# Mutating a minibinder against a DUF982 protein

The target is a DUF982 domain-containing protein from Phyllobacterium.

Target sequence: MNTAAAMRKLSFPYVTIETGRTGTLRNITCVEEAFEWLTLYWPKQYRGARWSMAHQACIDATNRKASVTSVQKAFIEAAKEAGIYFNQQKFPVRT

Starting binder: MSNEEIIEFLERLVRILERHLRDRSPEIRRALRELRRQVRRGRRREDPDAAVEALQEFVYFFADN

None of these binders has been made or tested, so every structure and binding effect is a prediction.

## Glutamate in place of Leu13

With glutamate in place of Leu13 in the binder's first helix, predicted affinity is essentially unchanged. Like leucine, glutamate rests against target Phe35. It also reaches target Glu36, but repulsion from the target's acidic Glu32 and Glu36 may cancel any benefit. The starting design remains the current lead.

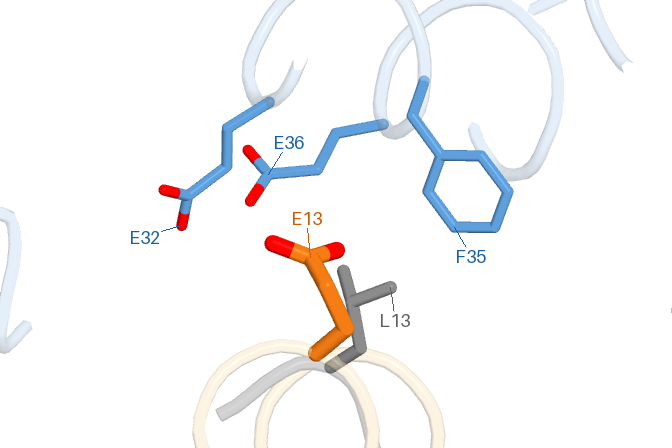
Glutamate (orange) in place of Leu13 (gray), with target Glu32, Phe35 and Glu36 (blue). Each close-up shows one of several predicted models, with close polar atoms joined by dashes; some don't hold up in repeat predictions, and the text doesn't count them.

## Glycine in place of His20

Glycine in place of His20 makes predicted affinity rise sharply. Histidine presses against target Leu40, whereas glycine, having no side chain, only grazes it. No contact is gained, so the benefit may come from relieving crowding. This design becomes the current lead.

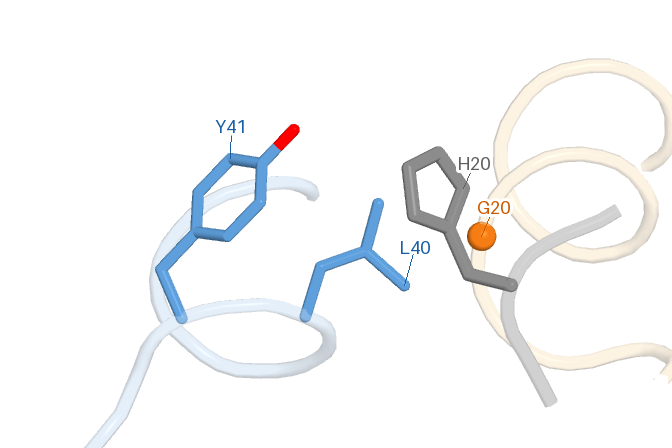
Glycine in place of His20, with target Leu40 and Tyr41.

## Arginine in place of Ala63

Arginine in place of Ala63, in the binder's third helix, leaves predicted affinity about level. It keeps alanine's contact with target Trp51, reaches target Ser52 and hydrogen-bonds to target Gln56. The added contacts bring no evident benefit, and the current lead stands.

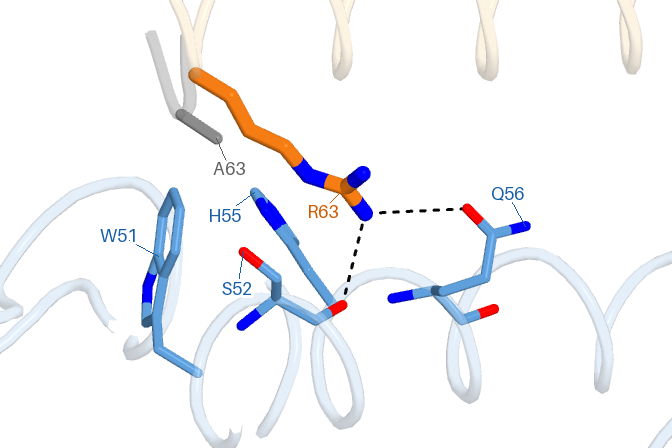
Arginine in place of Ala63, with target Trp51, Ser52, His55 and Gln56.

## Methionine in place of Gln56

With methionine in place of the binder's Gln56, predicted affinity falls. Both side chains touch target Ile59, but methionine gives up a hydrogen bond to the target's own Gln56, apparently without enough in return. Glutamine stays.

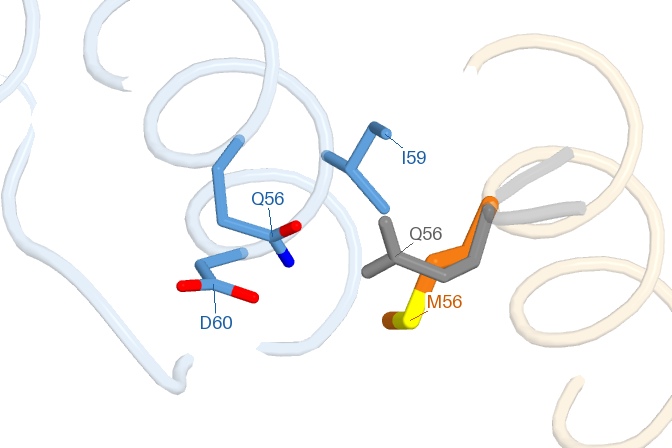
Methionine in place of binder Gln56, with target Gln56, Ile59 and Asp60.

## Mutations to Thr6, Leu51, Glu60 and Arg63

This design has threonine in place of Ile6, leucine in place of Ala51, glutamate in place of Tyr60 and arginine in place of Ala63. The modelled interface improves, making it the current lead.

Binder Arg63 hydrogen-bonds to target His55 and Gln56. Binder position 6 loses its packing against target Arg64, while positions 51 and 60 make no lasting target contact. Arginine alone made little difference earlier, so no single mutation can take the credit.

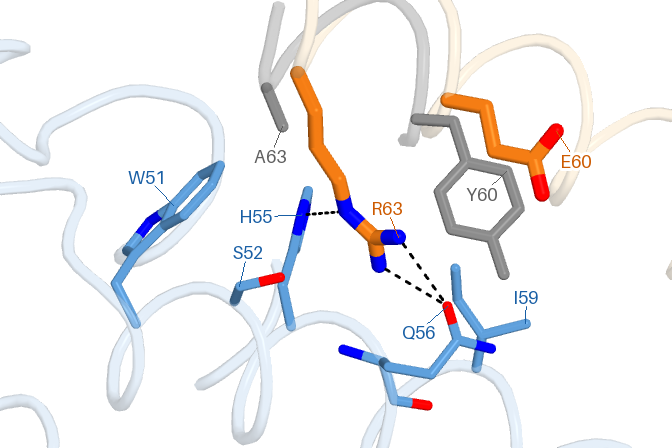
Arginine in place of Ala63 and glutamate in place of Tyr60, with target Trp51, His55 and Gln56.

## Mutations to Tyr16, Lys24, Arg56 and Lys63

With tyrosine in place of Ile16, arginine in place of Gln56 and lysine in place of both Arg24 and Arg63, predicted affinity is much lower. Binder Tyr16 gains a hydrogen bond to target Glu32, and Arg56 a salt bridge to target Asp60. However, Lys63 lacks arginine's bonds to target His55 and Gln56, and packing against target Phe35 and Leu40 thins. These losses may outweigh the gains, and none of the mutations is kept.

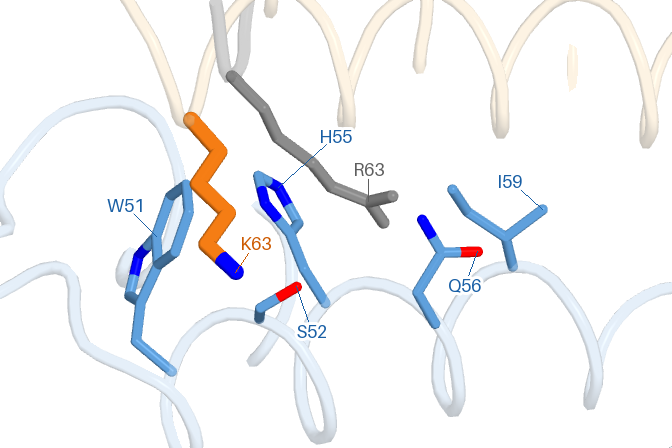
Lysine in place of Arg63, with target Trp51, His55 and Gln56.

## Mutations to Gly2, Glu17, Tyr20 and Lys24

Glycine in place of Ser2, glutamate in place of Leu17, tyrosine in place of Gly20 and lysine in place of Arg24 make the design far less likely to bind, by the model. Binder Glu17 loses leucine's contact with target Thr39 and sets a charge against nonpolar target Phe35, while Tyr20 returns bulk beside target Leu40. Either could explain why the binder shifts position. The current lead is unchanged.

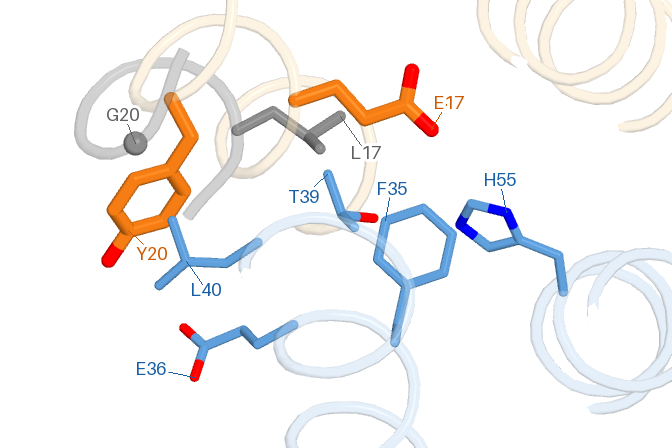
Glutamate in place of Leu17 and tyrosine in place of Gly20, with target Phe35, Thr39 and Leu40.

## Mutations to Tyr1, Trp5, Tyr59 and Gln62

Given tyrosine in place of both Met1 and Val59, tryptophan in place of Glu5 and glutamine in place of Phe62, the modelled interface deteriorates severely. Binder Gln62 loses the phenyl ring's packing against target Thr39 and Arg47, and Tyr59 loses valine's contact with target Phe35. A poorer fit along the third helix is plausible, though not isolated. The design is dropped.

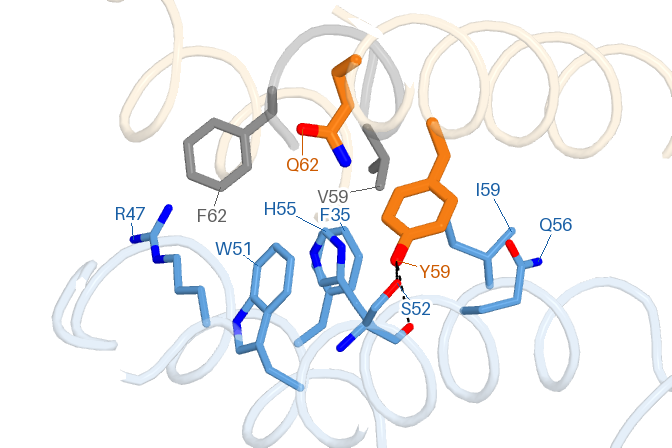
Tyrosine in place of Val59 and glutamine in place of Phe62, with target Phe35, Arg47, His55 and Ile59.

## Methionine in place of Leu55

Methionine in place of Leu55 hardly moves predicted affinity. Leucine only brushes target Phe35 and Ile59, and flexible methionine settles more fully against the latter, to no clear advantage. Leucine is retained.

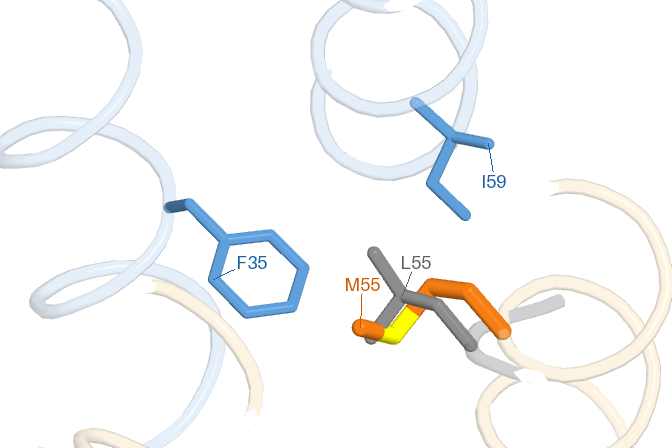
Methionine in place of Leu55, with target Phe35 and Ile59.

## Methionine in place of Gly20

With methionine in place of Gly20, predicted affinity decreases steeply. The binder can no longer be placed reliably, so its new contacts are unknown. A long side chain may not fit where glycine skims target Leu40. Glycine stays.

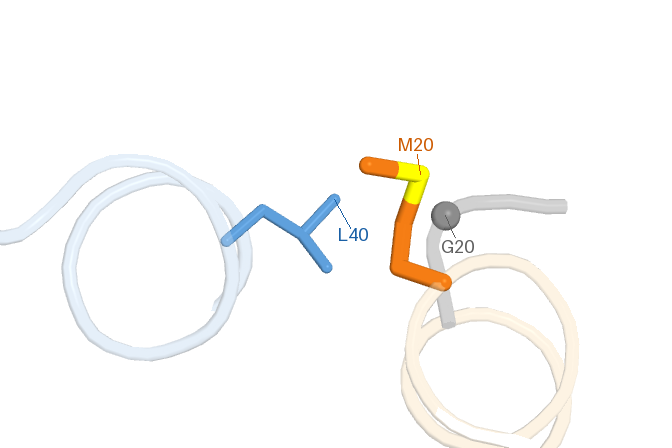
Methionine in place of Gly20, with target Leu40.

## Mutations to Asn10, Asn12, Ala20 and Trp62

This design puts asparagine in place of both Leu10 and Arg12, alanine in place of Gly20 and tryptophan in place of Phe62. Predicted affinity is lower. Binder Asn10 trades packing for a hydrogen bond at target Thr62, and Asn12 trades a salt bridge for one at target Glu32. Added contacts from binder Ala20 to target Leu40 and from binder Trp62 to target Trp51 do not rescue the design, which is set aside.

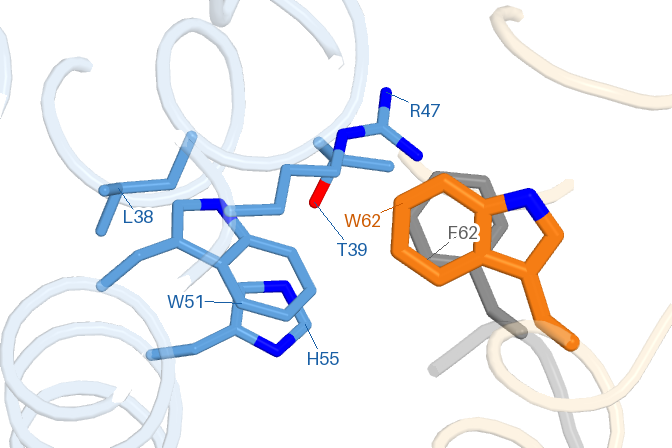
Tryptophan in place of Phe62, with target Thr39, Arg47 and Trp51.

## Mutations to Phe2, Ile10, Phe63 and Pro65

With phenylalanine in place of both Ser2 and Arg63, isoleucine in place of Leu10 and proline in place of Asn65, predicted affinity falls sharply. Binder Phe63 forfeits arginine's hydrogen bonds and lies against target Thr39, Arg47 and Trp51, while binder Phe62 loses target Arg47. The neighbouring rings may compete for one surface, though the other mutations could contribute. The current lead holds.

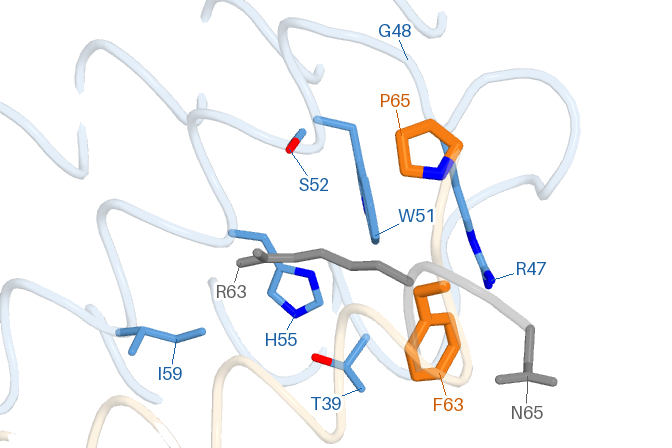
Phenylalanine in place of Arg63 and proline in place of Asn65, with target Thr39, Arg47 and Trp51.

## Phenylalanine in place of Gly20

Phenylalanine in place of Gly20 gives a far lower predicted affinity. The ring meets target Leu40, which glycine scarcely reaches, but contacts with target Arg8, Arg47 and His55 are lost elsewhere. Bulk here seems to disturb how the whole binder sits, and the mutation is discarded.

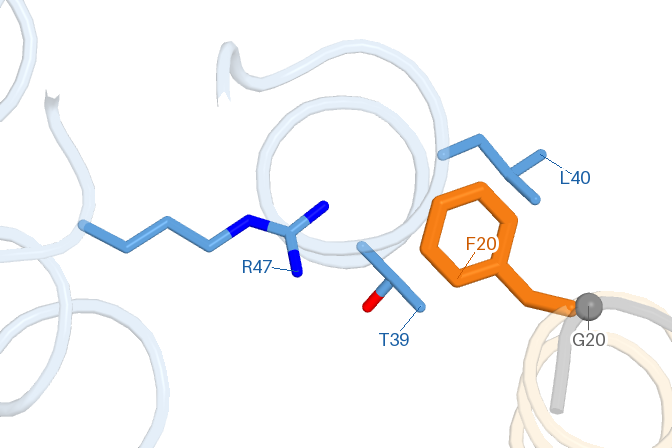
Phenylalanine in place of Gly20, with the old binder overlaid on the new pose, near target Thr39, Leu40 and Arg47.

## Glutamate in place of Met1

With glutamate in place of Met1, predicted affinity holds roughly steady. Methionine's packing against target Arg8 gives way to a glancing contact with target Arg64, suggesting that this terminal side chain matters little. The current lead keeps methionine.

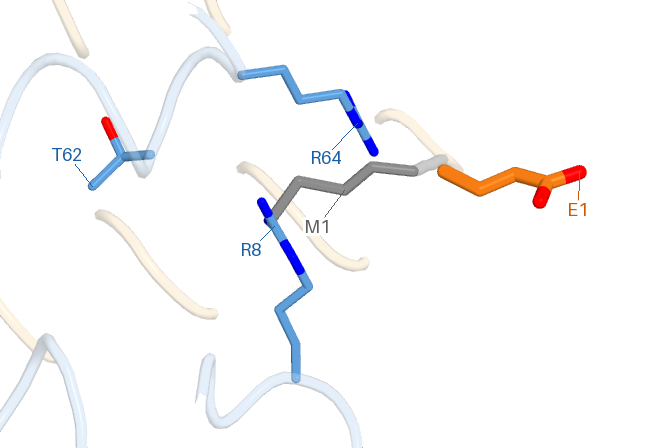
Glutamate in place of Met1, with target Arg8, Thr62 and Arg64.

## Arginine in place of Phe9

Arginine in place of Phe9 leaves the design much less likely to bind, by the model. Phenylalanine nestles among target Leu10, Val31, Glu32 and Thr62, whereas the variant finds no dependable binding position. This partly nonpolar patch probably accommodates a long, charged side chain poorly. Phenylalanine stays.

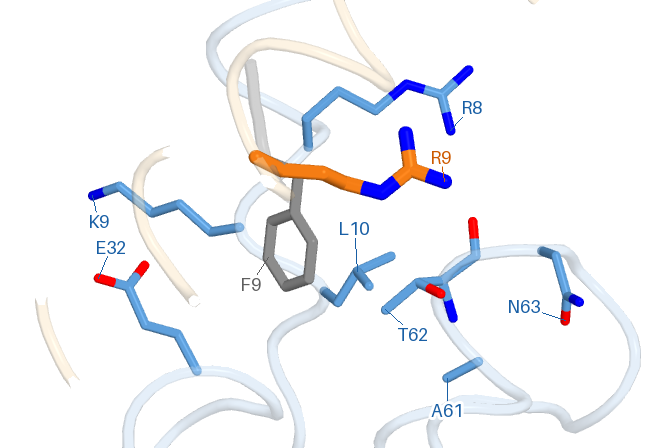
Arginine in place of Phe9, overlaid on the earlier design's pose, with target Leu10, Glu32 and Thr62.

## Mutations to Leu9, Phe13, Ile55 and Leu62

With leucine in place of both Phe9 and Phe62, phenylalanine in place of Leu13 and isoleucine in place of Leu55, the modelled interface deteriorates. Binder Phe13 extends to target Cys58, Ile59 and Thr62. Yet binder Leu9 retains only target Thr62, and Leu62 scarcely reaches target Thr39 and Arg47. Every mutation preserves hydrophobic character, so size and shape probably matter too. None is carried forward.

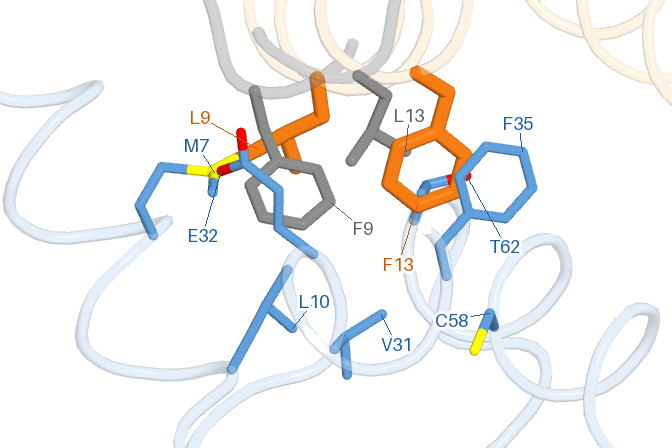
Leucine in place of Phe9 and phenylalanine in place of Leu13, with target Val31, Glu32, Phe35, Cys58 and Thr62.

## Glutamine in place of Val59

With glutamine in place of Val59, predicted affinity decreases. Valine sits against target Phe35, His55 and Ile59. Glutamine keeps the histidine contact, touches target Gln56 and hydrogen-bonds to the backbone of target Ser52, but leaves both nonpolar partners. Binder Gln56 and Arg63 also lose hydrogen bonding. A compact nonpolar residue appears better suited, and valine remains.

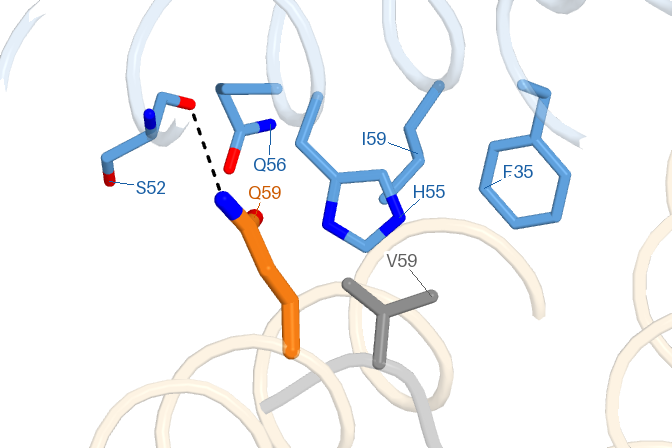
Glutamine in place of Val59, with target Phe35, Ser52, His55, Gln56 and Ile59.

## Methionine in place of Gln56, revisited

With methionine in place of binder Gln56, now alongside Thr6, Leu51, Glu60 and Arg63, predicted affinity increases. The hydrogen bond is lost again, but methionine lies against both target Gln56 and Ile59, and the binder shifts. Binder Thr6 and Leu10 meet target Asn63, and binder Leu13 reaches target Ile59, while binder Phe9 leaves target Leu10, Val31 and Glu32. The intervening mutations may permit this new seating, which would explain why the same change was unfavorable before. This design becomes the current lead.

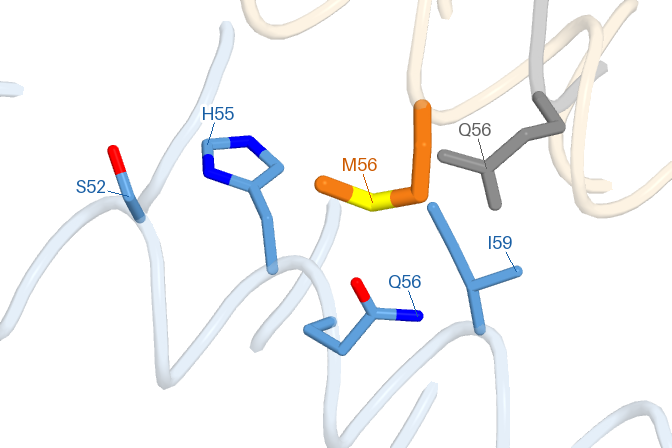
Methionine in place of binder Gln56, with target Ser52, His55, Gln56 and Ile59.

## The final design and what the target favors

That last design is the best overall, with far higher predicted affinity than the starting binder. Its mutated residues are Thr6, Gly20, Leu51, Met56, Glu60 and Arg63.

Final binder: MSNEETIEFLERLVRILERGLRDRSPEIRRALRELRRQVRRGRRREDPDALVEALMEFVEFFRDN

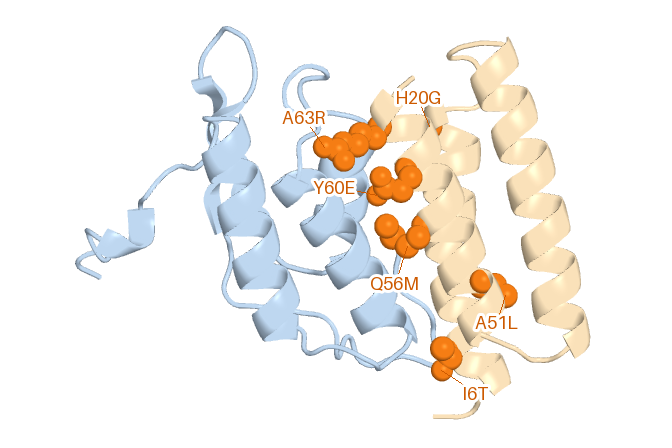
The final complex, with the target pale blue, the binder pale orange and side chains that differ from the start as orange spheres.

The predictions favor a largely nonpolar face built from the binder's first and third helices. In the first, Leu10, Leu13, Ile16, Leu17 and Leu21 cover a surface that includes target Phe35, Thr39, Leu40 and Thr62. In the third, Val52, Leu55 and Met56 gather around target Ile59. A compact valine at binder position 59 suits target Trp51 and His55, and an aromatic ring at position 62 suits target Thr39, Arg47 and Trp51.

Polar contacts border this face: binder Arg12 forms a salt bridge with target Glu32, and binder Arg63 ends up hydrogen-bonded to the backbone of target Arg47.

The clearest predicted preference is for glycine at binder position 20, opposite target Leu40. The predictions argue against bulk there, against glutamine at position 59 and, at least before the final shift, against arginine in place of Phe9. They favor methionine at position 56 only in the later background, so a mutation can be worth trying again once other positions have changed.